# Side-chain replacements in a minibinder against Immunity protein 8

The site on Immunity protein 8 from Paenibacillus posed a mixed chemical problem. Its strands, a loop and a neighboring helix placed nonpolar side chains among charged ones, so a partner had to cover greasy surface while accommodating nearby charges and backbone polar groups. All structures and binding outcomes described here were predicted by a model rather than measured.

Target sequence: MVIPVLKGLDIIEIKDGLKGSKLRGTAYIAEEDDTGSDCFHFQVLTPEYVTKSLIENKMLNCRATFIVQNFELELLETEIKEILKDCIRPTWEEAANAINRHLNWEYDNIQFYTEKDILSKLDENK

Starting binder sequence: SNYVIRIRYQDGIVTIIAIAGGGEVSEAIPARDITNENLDILKEEILGAVEALAEAEGLSEDVEEDLKESAEKSIKLLRRQVN

The 83-residue binder met the target mainly through its first strand and second helix. Each variant was compared with the parent sequence, meaning the best design at that point.

## L77F/R80L

With L77F and R80L in its second helix, the variant was expected to be a much weaker binder. In the parent sequence, Leu77 rested against target Leu23 and Phe71, while Arg80 only grazed target Asn70. The variant could not be placed reliably on the target, and neither replacement could be singled out from this result. Both were dropped.

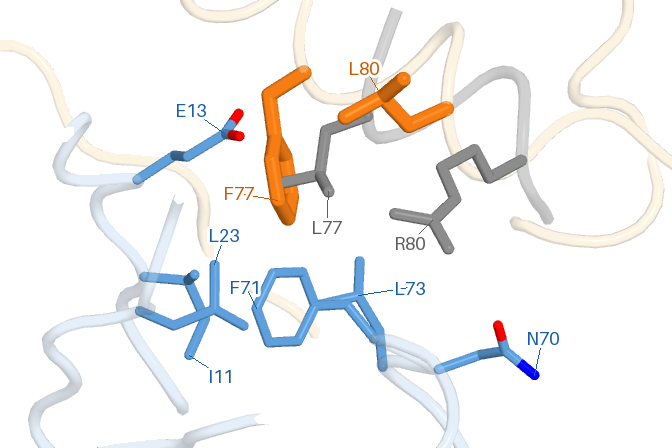
L77F/R80L near target Ile11, Glu13, Leu23, Asn70, Phe71 and Leu73, with old side chains in gray, new ones in orange and target residues in blue. Each close-up shows one of several predicted models, with close polar atoms joined by dashes; the text goes by what most predictions agree on, which may be fewer bonds.

## L77F

On its own, L77F was predicted to destabilize the complex. The ring kept leucine's contacts and also reached target Ile11, Glu13 and Leu73. Among several shifts elsewhere, binder Arg6 lost its salt bridge to target Asp10, binder Gln81 lost its hydrogen bond to the target backbone, and binder Asp11 gained a hydrogen bond to target Glu77 but approached its like charge. The larger residue may have disturbed the overall fit, and Leu77 stayed. The steeper decline of the double variant suggested that R80L had added harm.

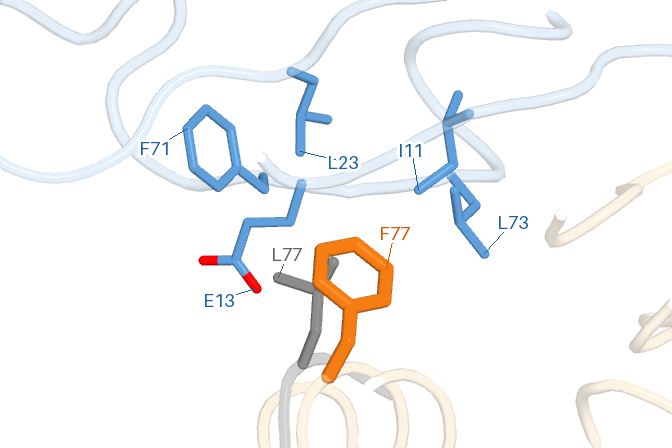
L77F among target Ile11, Glu13, Leu23, Phe71 and Leu73.

## R8E

Reversing a first-strand charge with R8E was predicted to destabilize the complex severely. Binder Arg8 had lain against target Asp10 and formed a salt bridge with it, whereas the variant had no dependable binding geometry. Glutamate probably turned that attraction into repulsion. Arg8 was retained.

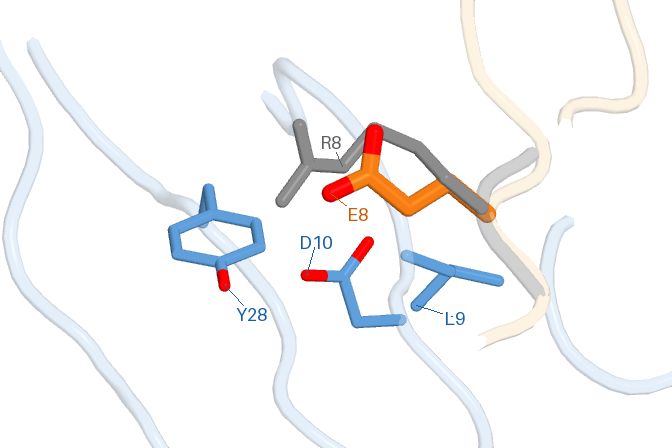
R8E laid onto the parent's pose, beside target Leu9, Asp10 and Tyr28.

## Y9A

The first-strand variant Y9A was expected to be a weaker binder. Binder Tyr9 had made a backbone hydrogen bond with target Leu9 and nestled against target Leu9, Leu73 and Glu77. Alanine preserved the hydrogen bond, but of those side-chain contacts only Leu73 remained. A methyl group probably covered too little of this surface, and the replacement was discarded.

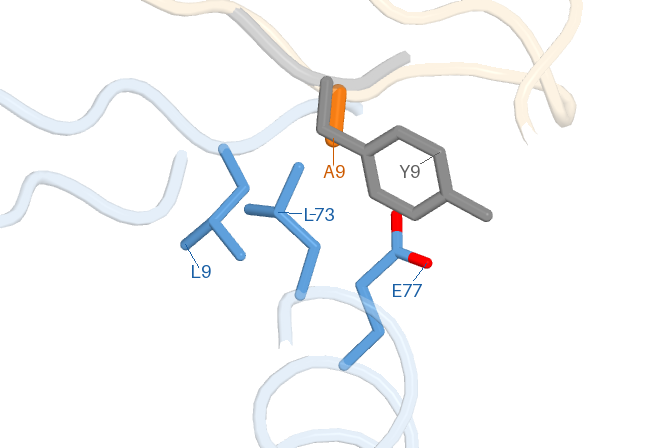
Y9A with target Leu9, Leu73 and Glu77.

## Y9H

Histidine at the same position, Y9H, was predicted to destabilize the complex greatly. No trustworthy arrangement emerged to compare with tyrosine's contacts. Since histidine fared worse than alanine, lost size was an unlikely full explanation; its polar ring may have been costly to bury beside the target's leucines. Tyr9 stayed.

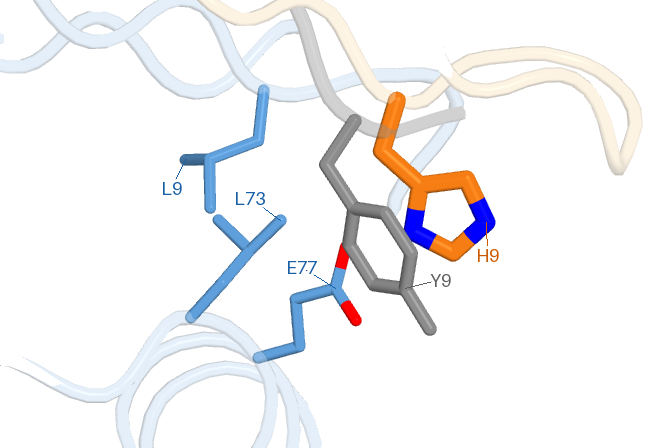
Y9H beside target Leu9, Leu73 and Glu77.

## R6I

R6I, also in the first strand, was expected to give a much stronger binder. Arginine had contacted target Asp10 and Ile12, with a salt bridge to the aspartate. Isoleucine gave up the bridge but touched both residues still. Its branched, nonpolar side chain plausibly suited Ile12 better and favored the strand conformation, while binder Arg8 continued to pair with Asp10. This variant became the parent sequence.

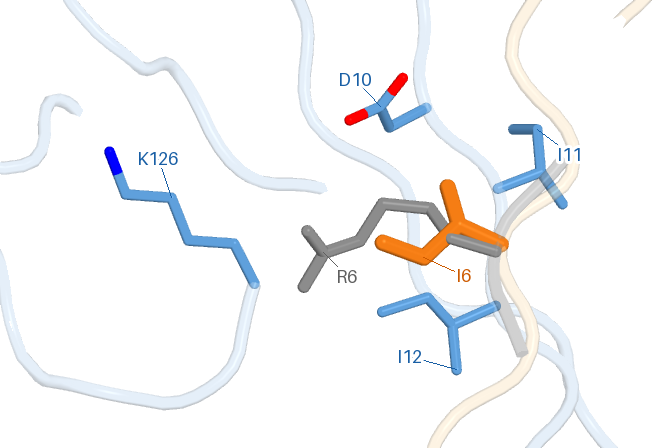
R6I with target Asp10, Ile11, Ile12 and Lys126.

## Q81N

Shortening a second-helix amide through Q81N left the predicted stability of the complex about the same. In this parent, Gln81 leaned on target Glu72 and Leu73. Asparagine kept the Glu72 contact and met Leu73 through a hydrogen bond to its backbone instead. The exchange appeared roughly even and was not carried forward.

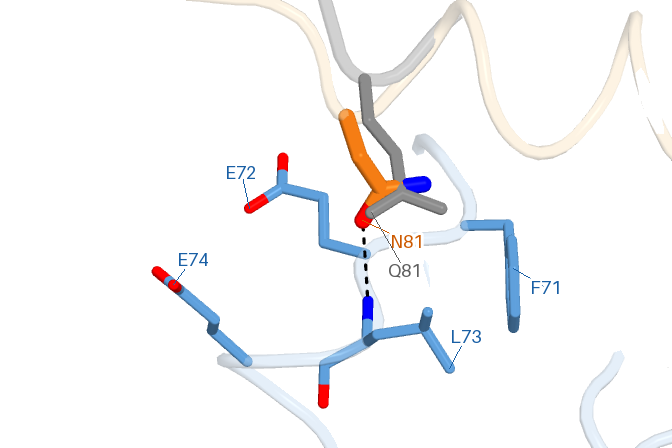
Q81N alongside target Phe71, Glu72, Leu73 and Glu74.

## R8Y

The first-strand variant R8Y was expected to be a far weaker binder. Tyrosine could not reproduce arginine's salt bridge to target Asp10, and the binder's placement became uncertain. With acidic and neutral aromatic replacements both faring badly, positive charge seemed to matter at position 8. The parent sequence was unchanged.

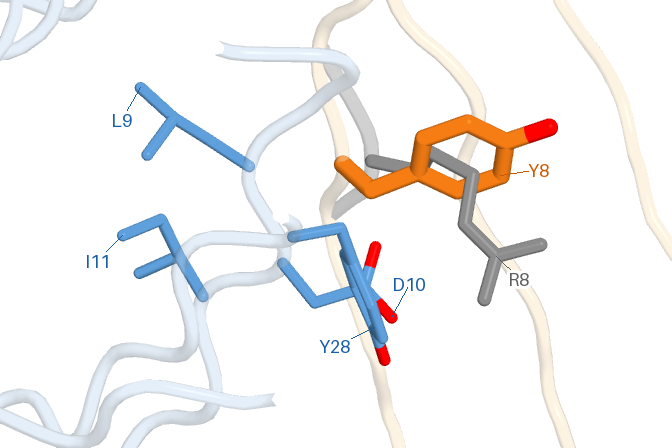
R8Y superimposed on the parent's pose, near target Leu9, Asp10, Ile11 and Tyr28.

## I7F

A large destabilization of the complex was predicted for I7F. Binder Ile7 had joined the first strand to target Ile11 through a backbone hydrogen bond, and the variant yielded no reliable complex. Because that bond did not involve the side chain, the ring may have acted indirectly by disturbing how the strand sat. Isoleucine was kept.

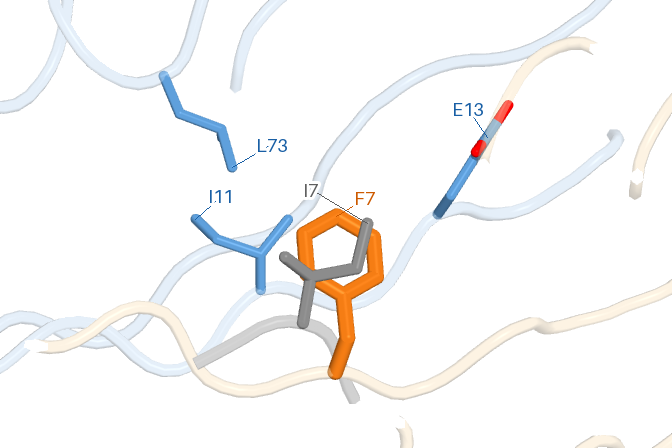
I7F near target Ile11, Glu13 and Leu73.

## K73S

In the second helix, K73S was predicted to stabilize the complex. Binder Lys73 had touched target Glu13 but also sat near the positive charge of target Lys15. Serine removed that pairing of like charges and hydrogen-bonded to Glu13, and either effect could have helped. K73S joined R6I in the parent sequence.

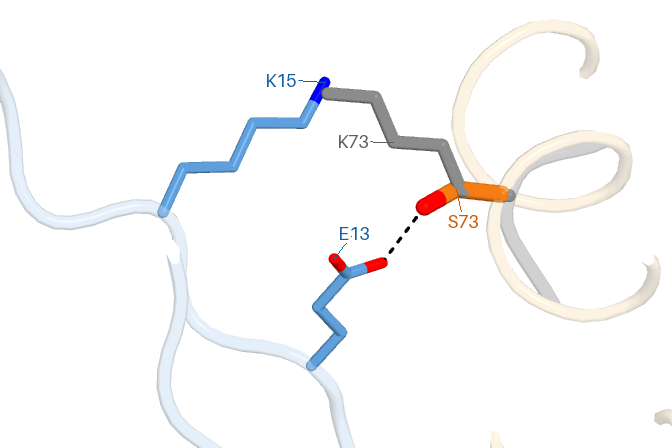
K73S facing target Glu13 and Lys15.

## I6W/L78M

Combining I6W in the first strand with L78M in the second helix was expected to produce a much weaker binder. Tryptophan kept isoleucine's contact with target Ile12 but lost Asp10, and methionine lost leucine's faint contact with target Leu73. A new hydrogen bond from binder Tyr9 to target Glu77 did not compensate. Tryptophan may have been too bulky, although the two effects could not be separated. Neither replacement was kept.

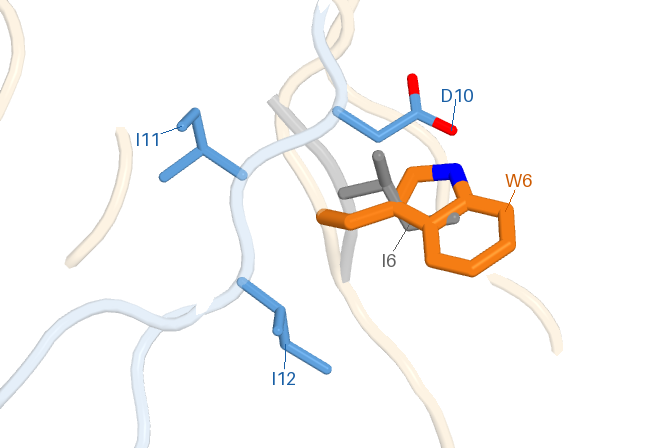
I6W with target Asp10, Ile11 and Ile12.

## L78Q

L78Q was predicted to destabilize the complex and was set aside. Both leucine and glutamine merely brushed target Leu73, so the interface contacts did not explain the result. Leucine may have helped hold the second helix against the rest of the binder.

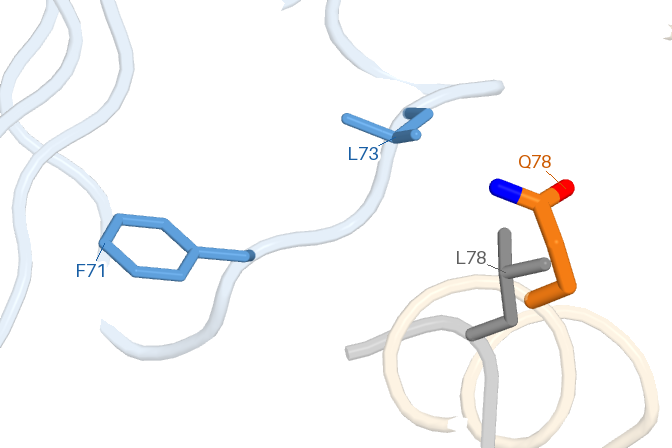
L78Q near target Phe71 and Leu73.

## I7R/Q10Y

The first-strand pair I7R/Q10Y was expected to make a far weaker binder. Arg7 kept the backbone bond to target Ile11 and added contact with that residue. Gln10 had touched target Gly8 and hydrogen-bonded to the backbone of target Lys7; tyrosine lost that bond while spreading over target Lys7, Gly8 and Tyr28. Elsewhere, binder Tyr9, Val14 and Leu77 lost their packing against target Leu9, Leu73 and Phe71, respectively. Local gains apparently came at the expense of the wider nonpolar fit, though neither replacement was isolated. Both were dropped.

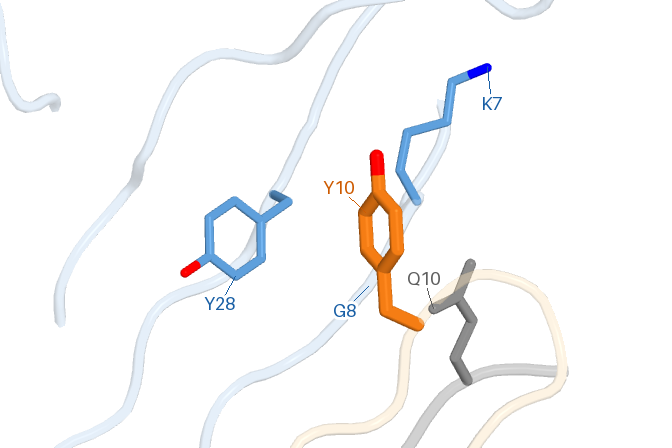
Q10Y with target Lys7, Gly8 and Tyr28.

## Y9M

With Y9M, the variant was expected to bind about as strongly as the parent sequence. Methionine retained the backbone bond to target Leu9 and the contacts with target Leu73 and Glu77. Its side chain missed Leu9, and binder Gln10 lost touch with target Gly8. Together with alanine and histidine, this suggested that a largely nonpolar side chain reaching the target helix mattered more than aromaticity. Tyr9 remained.

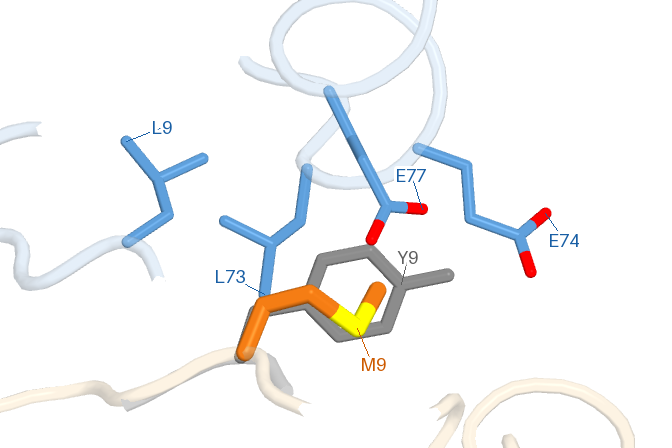
Y9M among target Leu9, Leu73, Glu74 and Glu77.

## Q81N on the R6I/K73S parent

With Ser73 now in the binder, Q81N was predicted neither to stabilize nor to destabilize the complex appreciably. Both amides touched target Glu72 and hydrogen-bonded to the backbone of target Leu73, consistent with the unchanged outcome. The parent sequence kept Gln81.

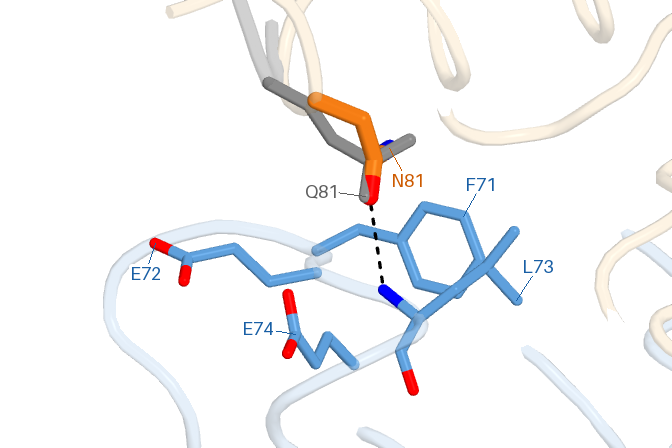
Q81N next to target Phe71, Glu72, Leu73 and Glu74.

## R80N/Q81N

Together, R80N and Q81N at the end of the second helix were predicted to stabilize the complex. Binder Asn80 settled against target Asn70, which arginine had scarcely reached. Binder Asn81 kept the contact with target Glu72 and the bond to the Leu73 backbone, and added a hydrogen bond to the backbone of target Phe71. Since Q81N alone had been neutral, the gain appeared to require R80N, either by itself or in cooperation with Asn81. The shorter side chains may have fitted the target loop more closely. Both were kept.

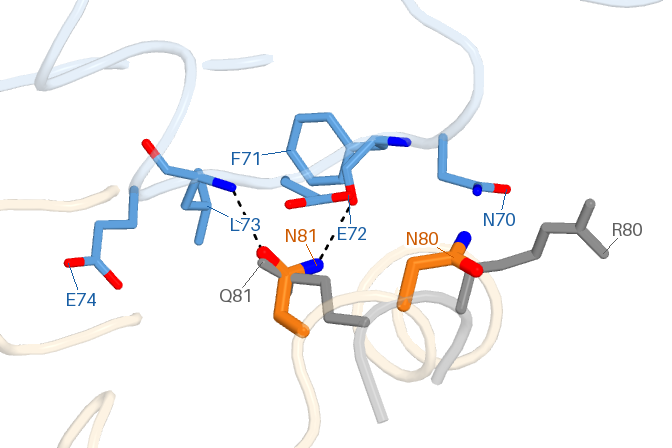
R80N/Q81N along target Asn70, Phe71, Glu72, Leu73 and Glu74.

## R6I/K73S/R80N/Q81N

The best design carried these four replacements and was expected to be a much stronger binder than the starting sequence.

Final binder sequence: SNYVIIIRYQDGIVTIIAIAGGGEVSEAIPARDITNENLDILKEEILGAVEALAEAEGLSEDVEEDLKESAESSIKLLRNNVN

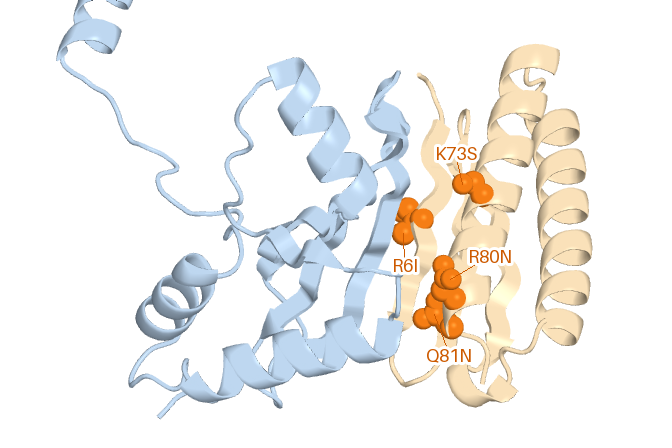
The whole final complex, with the target in pale blue, the binder in pale orange and the side chains changed by R6I/K73S/R80N/Q81N as orange spheres.

The predictions favored a binder whose first strand paired, through the backbone at positions 7 and 9, with target Ile11 and Leu9. Along that strand they preferred a compact nonpolar residue at position 6 beside target Ile12, isoleucine at 7, and arginine at 8 opposite target Asp10. Tyrosine or methionine at 9 served to reach target Leu73 and Glu77. In the second helix they favored a small, neutral hydrogen-bonding residue at 73 facing target Glu13, leucines at 77 and 78, and paired asparagines at 80 and 81 against the target loop.

They disfavored losing the positive charge at binder position 8, placing lysine near target Lys15, and using alanine or histidine at 9 or glutamine at 78. Phenylalanine at 7 or 77 also fared poorly, and extra contacts from larger side chains brought no predicted benefit when interactions elsewhere were lost.